# Nanobody substitutions against a Ferrimonas marina antitoxin-domain protein

A tryptophan at the very end of the target's chain lay within the modelled binding site, a surface of helices and loops offering both hydrophobic side chains and accessible backbone. The target was the antitoxin Xre/MbcA/ParS-like toxin-binding domain-containing protein of Ferrimonas marina, and the binder was a 115-residue nanobody. All structures and binding outcomes here came from computation rather than experiment.

Target sequence: MGMAQQQAAVGVLERWGLPPAKAAEVSQGVAEGALGREQRAALILQIDSHLADLFENPDNRFGFMAMPNHNPFFEGRSPLSVISSGLDEDLEGVARRIATLAGQGSGLW

Starting nanobody: QVQLQESGGGLVQAGGSLRLSCAASGSISTDVMWTWYRQAPGKQREWVATMINNRKLYYASSVEGRFTLSRDNAKNTVYLQMNSLKPEDTAVYYCNLLFGRSQYWGQGTQVTVSS

Co-folded model of the target and the binder:
């Protein structure tokens, strides 16, 4: 059911700059996490969809994810490095901020 | 490579206005993300405003309604018009440009708002 979606999410993580083995690991998440693999894949694909709304050039999507970010949630970490923890709250936090930037127009990003 | 230079900072009385500029040297496109941050002594860096692709403007709640982003693409320059300034707006203001696979920072410009 979600295998194609999970593979797409791994592909997205690779395009943001993760090596293949790390992308597979991050897509799966840590064993203690409450989110299932399908839910994590959906959040990763949602982030990618919002980045496409923000940037026409894929290099800017990469740059946004890979470069240090000094908004409060990120504290100088790149969005990709935050997601790379494999923790559900980190993935959800990044997804929320990017969704706000793409569609909600909030100062909370 | 792209280099950024902020200008337009200075000393102003509360209620006054300033316009900050951030000029990019080098070749850039319109598909970019400009961000202004500020940092007061002893405080964390604070997000102020963001412009994405000429189309999407976002402001921190502390400055919304008082600050306005604009740009001049011919000069590769973004502007921050700051009206109704308050002492709590005192900080070094930094511009950041996300372009391509990289980001770029200016050196900062001091804004001091006296009461």
């Amino acid at each position: 059911m979600g295998m194609a979606q999970q593979q797409a999410a791994v592909g997205v993580l690779e395009r943001w700059g993760l090596p293949p083995a790390k992308a597979a690991e991050v897509s799966q998440g840590v064993a203690e996490g409450a989110l299932g693999r399908e839910q994590r894949a959906a959040l990763i694909l949602q982030i990618d969809s919002h980045l496409a709304d923000l940037f026409e050039n894929p290099d800017n999507r990469f740059g946004f994810m890979a470069m240090p970010n000094h908004n409060p949630f990120f504290e100088g970490r790149s969005p990709l490095s935050v997601i790379s923890s494999g923790l559900d709250e980190d993935l959800e936090g990044v997804a929320r901020r990017i969704a706000t930037l793409a569609g909600q127009g909030s100062g909370l990003w | 490579q792209v280099q950024l230079q902020e200008s337009g900072g200075g000393l102003v009385q509360a209620g006054g206005s300033l316009r900050l500029s951030c000029a990019a040297s080098g070749s850039i496109s319109t598909d970019v993300m400009w961000t202004w941050y500020r940092q007061a002594p002893g405080k964390q860096r604070e997000w102020v405003a963001t412009m994405i692709n000429n189309r999407k403007l976002y402001y921190a709640s502390s400055v919304e309604g008082r600050f306005t982003l604009s740009r001049d693409n011919a000069k590769n320059t973004v502007y921050l018009q700051m009206n109704s300034l308050k002492p709590e707006d005192t900080a070094v203001y930094y511009c950041n440009l996300l372009f391509g696979r990289s980001q770029y920072w200016g050196q900062g410009t001091q804004v001091t708002v006296s009461s």

Each variant was made from the parent, meaning the best design at that point, and compared with it. Substituted residues always belong to the binder, whose recognition loops are CDR1, CDR2 and CDR3.

## Lys56→Arg + Phe99→Tyr

Lys56 in CDR2 lay against target Leu54 and hydrogen-bonded to the backbone of target Ala102, while Phe99 in CDR3 grazed target Asn60. The predicted binding outlook for the pair was positive, and this variant became the parent.

Arg56 kept the leucine contact but lost the hydrogen bond, and Tyr99 remained peripheral. The contacts did not explain the gain, and neither substitution could be credited alone.

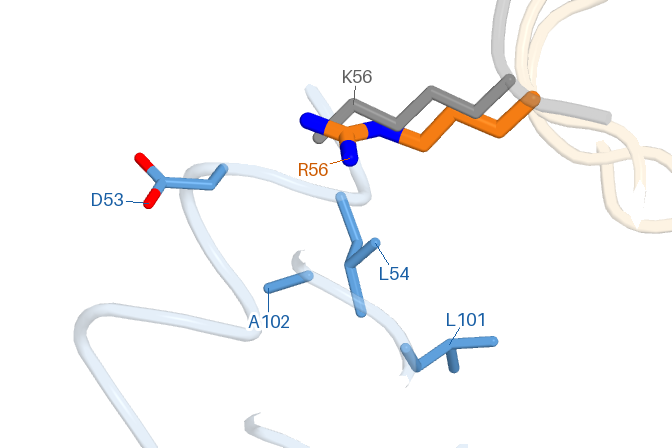
Lys56→Arg, with the old side chain gray, the new one orange, and target Asp53, Leu54, Leu101 and Ala102 blue. Only one of the repeated predictions is pictured each time, with dashes for its possible hydrogen bonds; the text counts only contacts that most of the models share.

## Val32→Asn + Arg101→Lys

Val32 in CDR1 only brushed target Asn60. Arg101 in CDR3 rested on target Asp59 and Phe62, forming a salt bridge with the aspartate. With both substitutions, the modelled complex seemed about as tightly bound, and the parent stayed.

Asn32 lightly touched target Phe55 and Asn60. Lys101 kept arginine's packing without the salt bridge, suggesting that a long, positive side chain might suffice there.

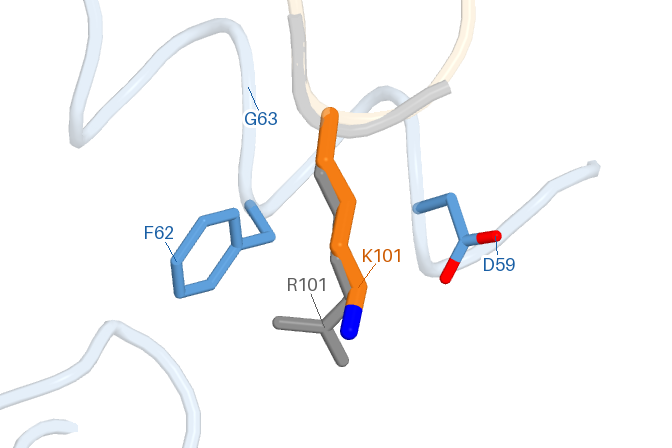
Arg101→Lys beside target Asp59, Phe62 and Gly63.

## Arg101→Ser + Ser102→Phe

Arg101 paired with target Asp59, while its CDR3 neighbor Ser102 skimmed target Met67. This form was predicted to perform worse against the target than the parent.

Ser101 reached only target Phe62, Phe102 gained no real packing, and binder Leu98 lost target Met67. Removing the long, charged side chain was the likeliest cost.

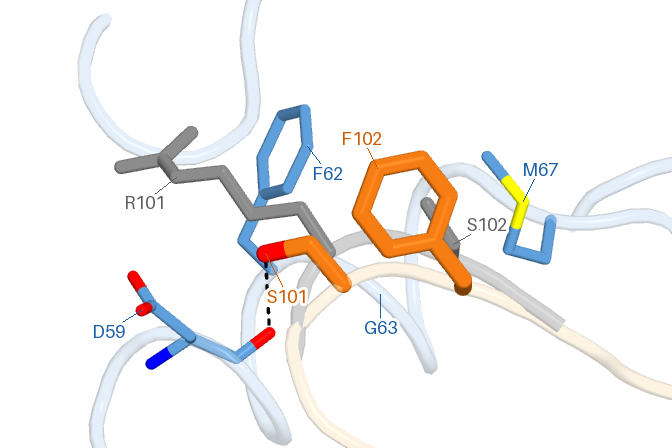
Arg101→Ser + Ser102→Phe with target Asp59, Phe62, Gly63 and Met67.

## Leu98→Trp

Leu98 in CDR3 nestled against target Gly63, Phe64 and Met67. Tryptophan there greatly weakened predicted binding.

Trp98 added target Phe55 and Asn60, but binder Arg45 lost target His70, and binder Arg101 traded target Phe62 for Gly63. The broad double ring may have fitted only by unsettling other parts of the interface.

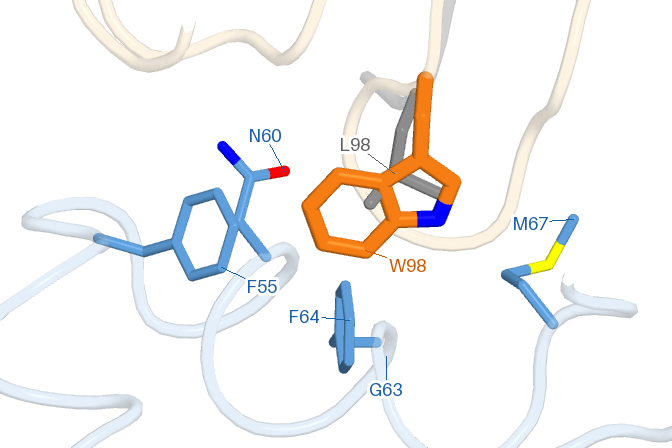
Leu98→Trp among target Phe55, Asn60, Gly63, Phe64 and Met67.

## Arg101→Trp

Arg101 offered a charge to target Asp59 and a long aliphatic stem for packing near target Phe62. The computed binding outlook for tryptophan was strongly negative.

Trp101 touched both residues and target Ala66, but could form no salt bridge. Binder Arg45 also lost target His70, and binder Gln103 lost target Met67. Aromatic bulk apparently could not replace a flexible, positive side chain.

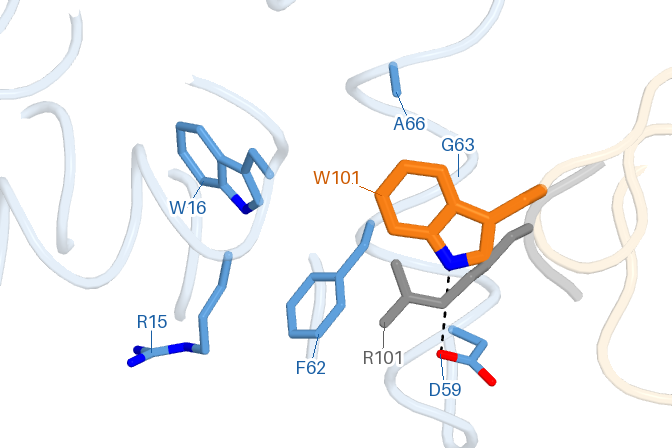
Arg101→Trp near target Asp59, Phe62, Gly63 and Ala66.

## Ile52→Val + Arg101→Asp

Ile52 in CDR2 sat on target Leu54, Phe55 and Leu101, and Arg101 paired with target Asp59. With these substitutions, the complex was predicted to be far more loosely bound.

No reliable binding arrangement emerged. Repulsion between the two aspartates was a plausible cause, though the shorter valine may also have filled its hydrophobic site less well.

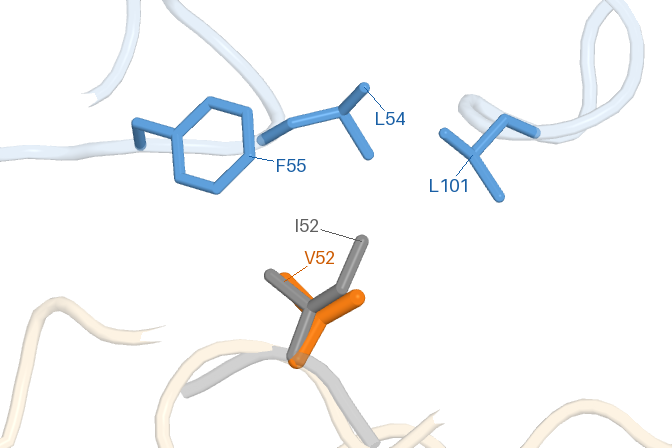
Ile52→Val, laid onto the parent's pose, with target Leu54, Phe55 and Leu101.

## Asp31→Ser + Asn53→Pro

Asp31 in CDR1 hydrogen-bonded to target Asn60 and the backbone of target Glu56 and Asn57. Asn53 in CDR2 scarcely reached target Leu54. This form performed far worse than the parent in the predictions.

Ser31 kept only the bond to target Glu56. Pro53 met target Phe55, which binder Ile52 lost, and binder Arg56 left target Leu54, although binder Tyr58 gained a bond to the target's Thr100 backbone. Either the thinner polar network or the disturbed CDR2 packing could have been responsible.

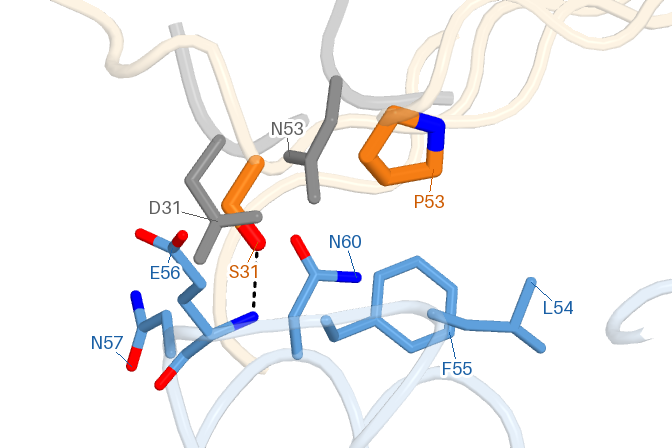
Asp31→Ser + Asn53→Pro with target Leu54, Phe55, Glu56, Asn57 and Asn60.

## Tyr58→Asn + Leu98→Pro

Tyr58 in CDR2 leaned on target Leu101 and bonded to its backbone, while Leu98 covered target Gly63, Phe64 and Met67. The pair weakened predicted binding.

Asn58 contacted target Trp109 instead, and Pro98 retained only target Met67. Binder Arg101 left target Asp59 for the backbone of target Arg15. Reduced hydrophobic coverage and the broken salt bridge probably both contributed.

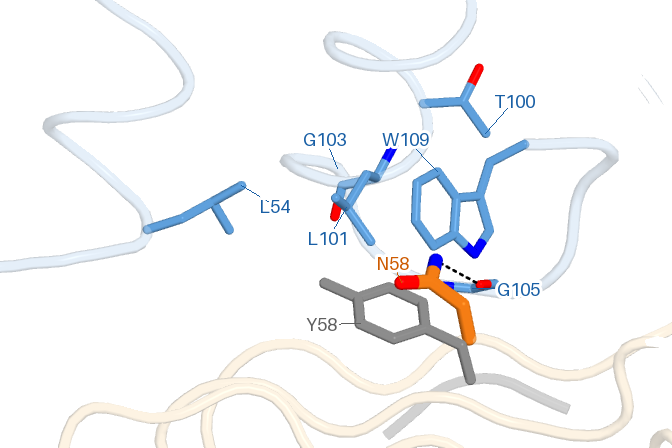
Tyr58→Asn near target Leu54, Thr100, Leu101 and Trp109.

## Gly100→Thr + Gln103→Lys

In CDR3, the backbone of Gly100 bonded to target Asn60, while Gln103 lay on target Met67 and bonded to the backbone of target Pro68. The predicted binding outlook was strongly negative.

The variant could not be placed on the target with confidence. A branched threonine might have distorted the loop, or lysine might have failed to reproduce glutamine's contacts.

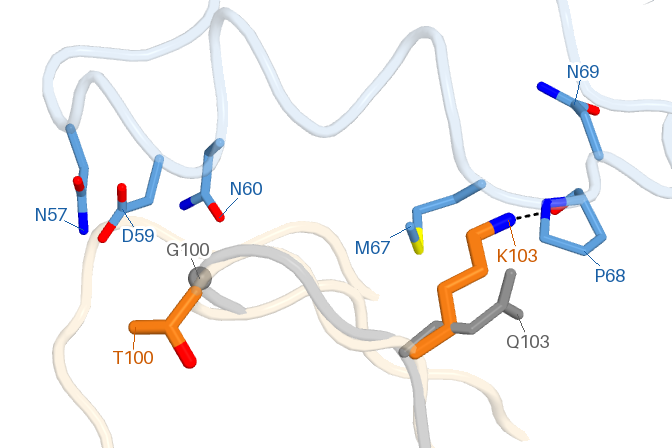
Gly100→Thr + Gln103→Lys with target Asn60, Met67 and Pro68.

## Tyr58→Met

Tyr58 engaged target Leu101 through both packing and a backbone hydrogen bond. With methionine, the modelled complex seemed more tightly bound, and the substitution was carried forward.

Met58 gave up the bond but spanned target Leu101 and Trp109, whereas asparagine had reached only the tryptophan. Binder Arg56 gained packing on target Leu101 and a bond to the backbone of target Thr100. A flexible, nonpolar chain probably suited this patch and let the arginine settle.

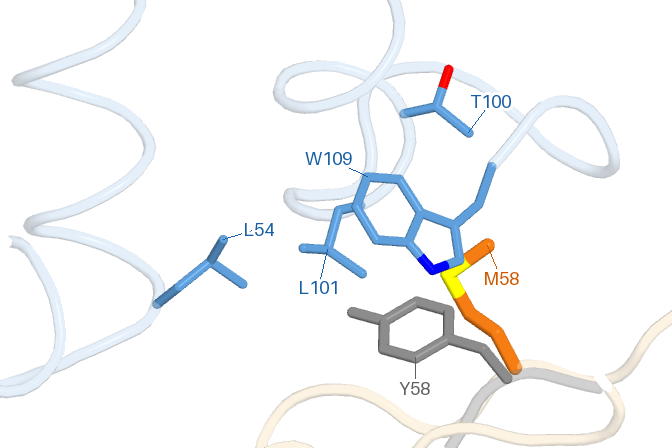
Tyr58→Met with target Leu54, Thr100, Leu101 and Trp109.

## Asn53→Gly + Ser102→Thr

In this parent, Asn53 bonded to the backbone of target Leu54, and Ser102 grazed target Met67. The doubly substituted form was predicted to perform better, and it became the parent.

Gly53 made no consistent contact, and Thr102 merely brushed target Gly63 and Met67. The contacts left the gain unexplained. Glycine may have eased the CDR2 turn, but it was not tested alone.

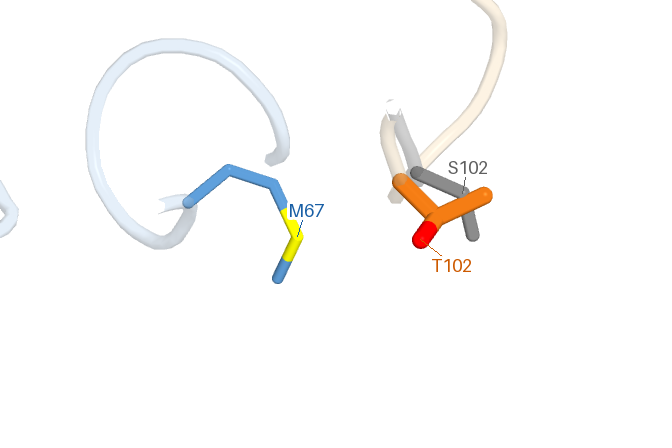
Ser102→Thr beside target Met67.

## Leu98→Tyr

Leu98 now contacted target Phe55 as well as Gly63, Phe64 and Met67. Tyrosine left predicted binding essentially unchanged and was not adopted.

Tyr98 kept most of that packing and hydrogen-bonded to the target backbone at Asp59, Asn60 and Phe64. These bonds, which tryptophan had not made, may have just repaid the cost of accommodating a ring and stripping water from its hydroxyl.

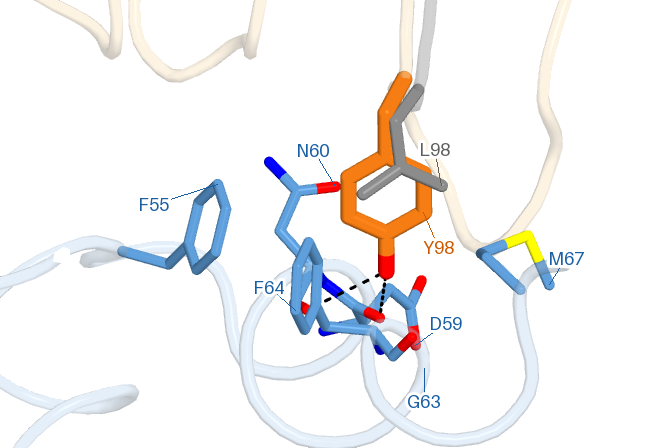
Leu98→Tyr among target Phe55, Asp59, Asn60, Phe64 and Met67.

## Val32→Ile + Leu98→Tyr

Val32 made only glancing contact with target Asn60, while Leu98 occupied the patch around target Phe64. The computed binding outlook was neutral, so the parent stood.

Ile32 had no lasting target contact, and Tyr98 repeated its backbone bonds. Since tyrosine alone had also been neutral, isoleucine seemed to contribute little.

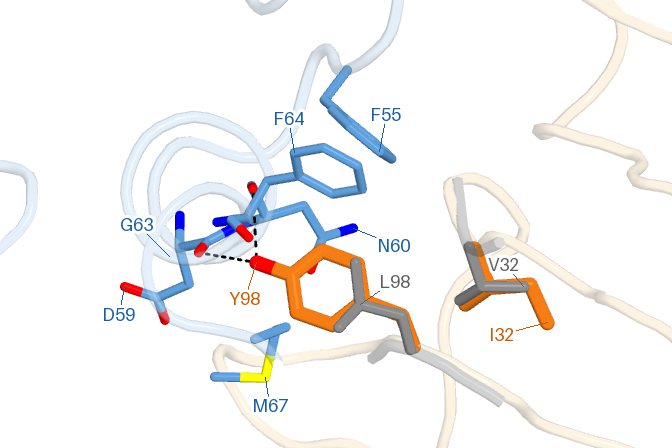
Val32→Ile + Leu98→Tyr with target Phe55, Asn60, Phe64 and Met67.

## Ile52→Thr

Ile52 pressed against target Leu54, Phe55 and Leu101. With threonine, the modelled complex seemed far more loosely bound.

Thr52 kept the leucines but lost the phenylalanine. Binder Arg56 also lost its packing on target Leu101, and binder Leu98 left target Gly63. A smaller, polar side chain probably could not fill this hydrophobic cluster.

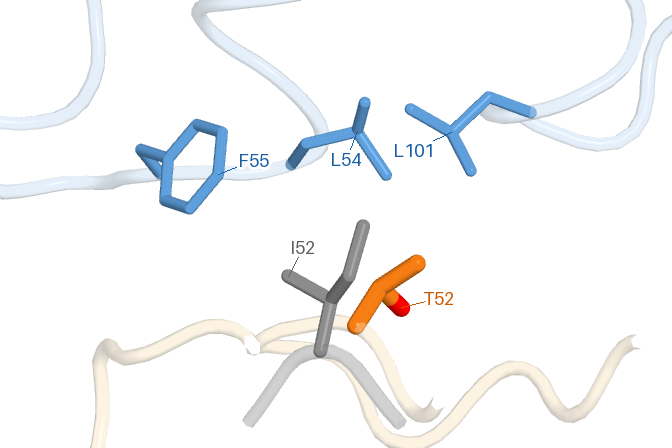
Ile52→Thr against target Leu54, Phe55 and Leu101.

## Arg55→Leu + Arg101→Asn

Arg55 in CDR2 lay along target Leu54 and Glu56, formed a salt bridge with the glutamate and bonded to the backbone of target Asp53. Arg101 paired with target Asp59. This form was predicted to perform far worse than the parent.

Leu55 found no stable partner, Asn101 bonded only to the backbone of target Gly63, and binder Arg45 lost target His70. Withdrawing positive charge from this acidic stretch was the likely cause.

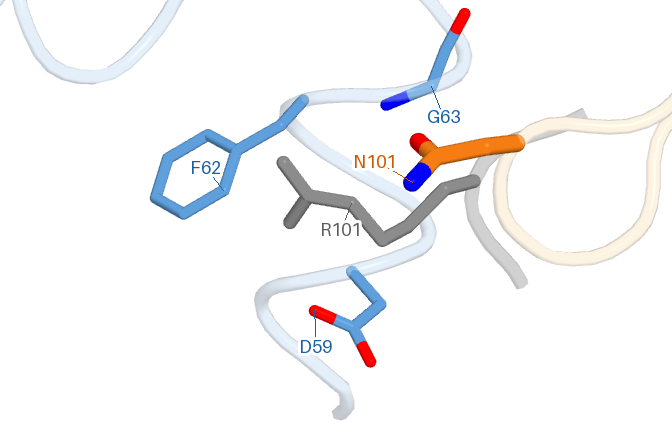
Arg101→Asn with target Asp59, Phe62 and Gly63.

## Thr50→Asp + Arg101→Ser

Thr50 in CDR2 just reached target Trp109, and Arg101 held target Asp59 and Phe62. Together the substitutions sharply weakened predicted binding.

The nanobody shifted, leaving Asp50 grazing target Asn71 and Ser101 grazing target Gly63 and Met67. Binder Trp47 and Met58 both lost target Trp109, and binder Arg56 lost its bond to target Thr100. A carboxylate beside that hydrophobic patch may have compounded the loss of arginine.

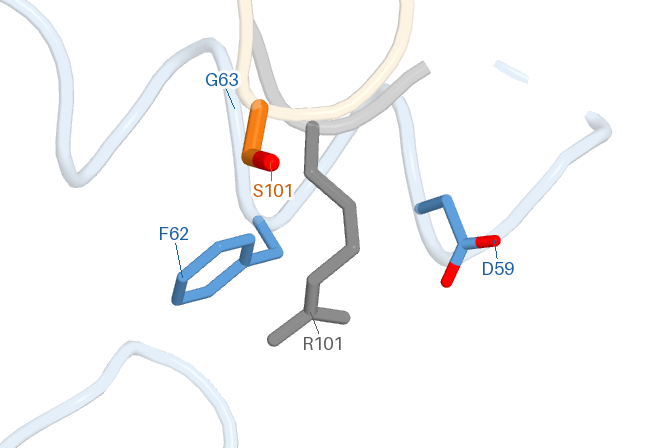
Arg101→Ser near target Asp59, Phe62 and Gly63.

## Arg55→Asn + Arg101→Ser

These arginines formed salt bridges with target Glu56 and Asp59, respectively. The predicted binding outlook for replacing both was strongly negative.

Asn55 made no persistent contact, Ser101 touched only target Phe62, and binder Arg56 lost its packing on target Leu101. Short polar groups apparently lacked the necessary reach and charge, although the share due to position 55 was not isolated.

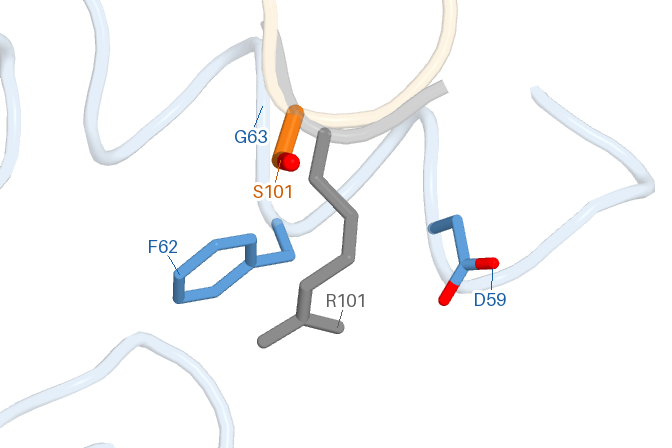
Arg101→Ser alongside target Asp59, Phe62 and Gly63.

## Arg56→Met + Gln103→Tyr

Arg56 bonded to the target backbone at Thr100 and Leu101, and Gln103 did so at target Pro68. With both replaced, the complex was predicted to be far more loosely bound.

Met56 still lay on target Leu101 and Tyr103 on target Met67, but those hydrogen bonds vanished. The backbone of binder Asp31 also released target Asn60, and binder Leu98 lost target Met67. Packing alone seemed insufficient at one or both positions.

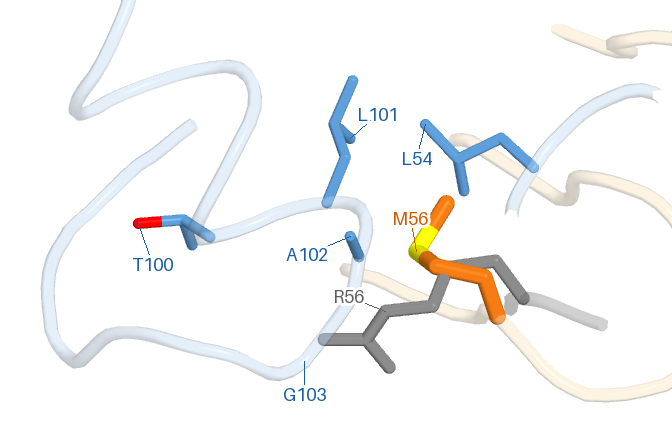
Arg56→Met near target Leu54, Thr100, Leu101 and Ala102.

## Lys56→Arg + Phe99→Tyr + Tyr58→Met + Asn53→Gly + Ser102→Thr

The best design carried these five substitutions. It was predicted to bind far better than the starting nanobody, with a confidently modelled interface.

Final nanobody: QVQLQESGGGLVQAGGSLRLSCAASGSISTDVMWTWYRQAPGKQREWVATMIGNRRLMYASSVEGRFTLSRDNAKNTVYLQMNSLKPEDTAVYYCNLLYGRTQYWGQGTQVTVSS

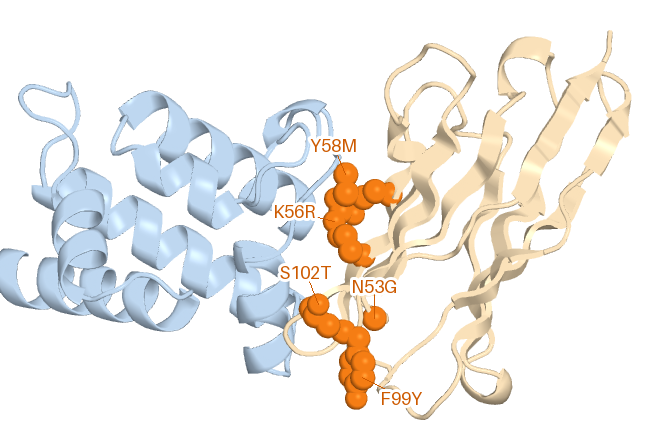
The whole final complex, with the target pale blue, the binder pale orange, and side chains that differ from the start as orange spheres.

## What the predictions favored

On the target's nonpolar surface, the predictions favored medium-sized hydrophobic side chains: binder Ile52 on target Leu54, Phe55 and Leu101, binder Met58 across target Leu101 and Trp109, and binder Leu98 around target Phe64, where tyrosine was also tolerated.

On the acidic stretch, they favored long, positive side chains. Binder position 101 accepted arginine or lysine beside target Asp59, and every variant with another residue there fared worse. Binder Arg55 met target Glu56, though it was never changed alone.

The favored designs also kept binder Asp31, Arg56 and Gln103 hydrogen-bonded to the target backbone, and binder Gly100 to target Asn60, although the evidence came from paired substitutions. The binder's framework residues Tyr37, Arg45, Trp47 and Trp105 covered target His70, Asn71 and Trp109 and were never varied.

The predictions argued most directly against threonine at binder position 52 and tryptophan at 98 or 101, and less directly against acidic residues at 50 or 101. Extra contact at one position was a poor guide to predicted binding when it cost contacts elsewhere.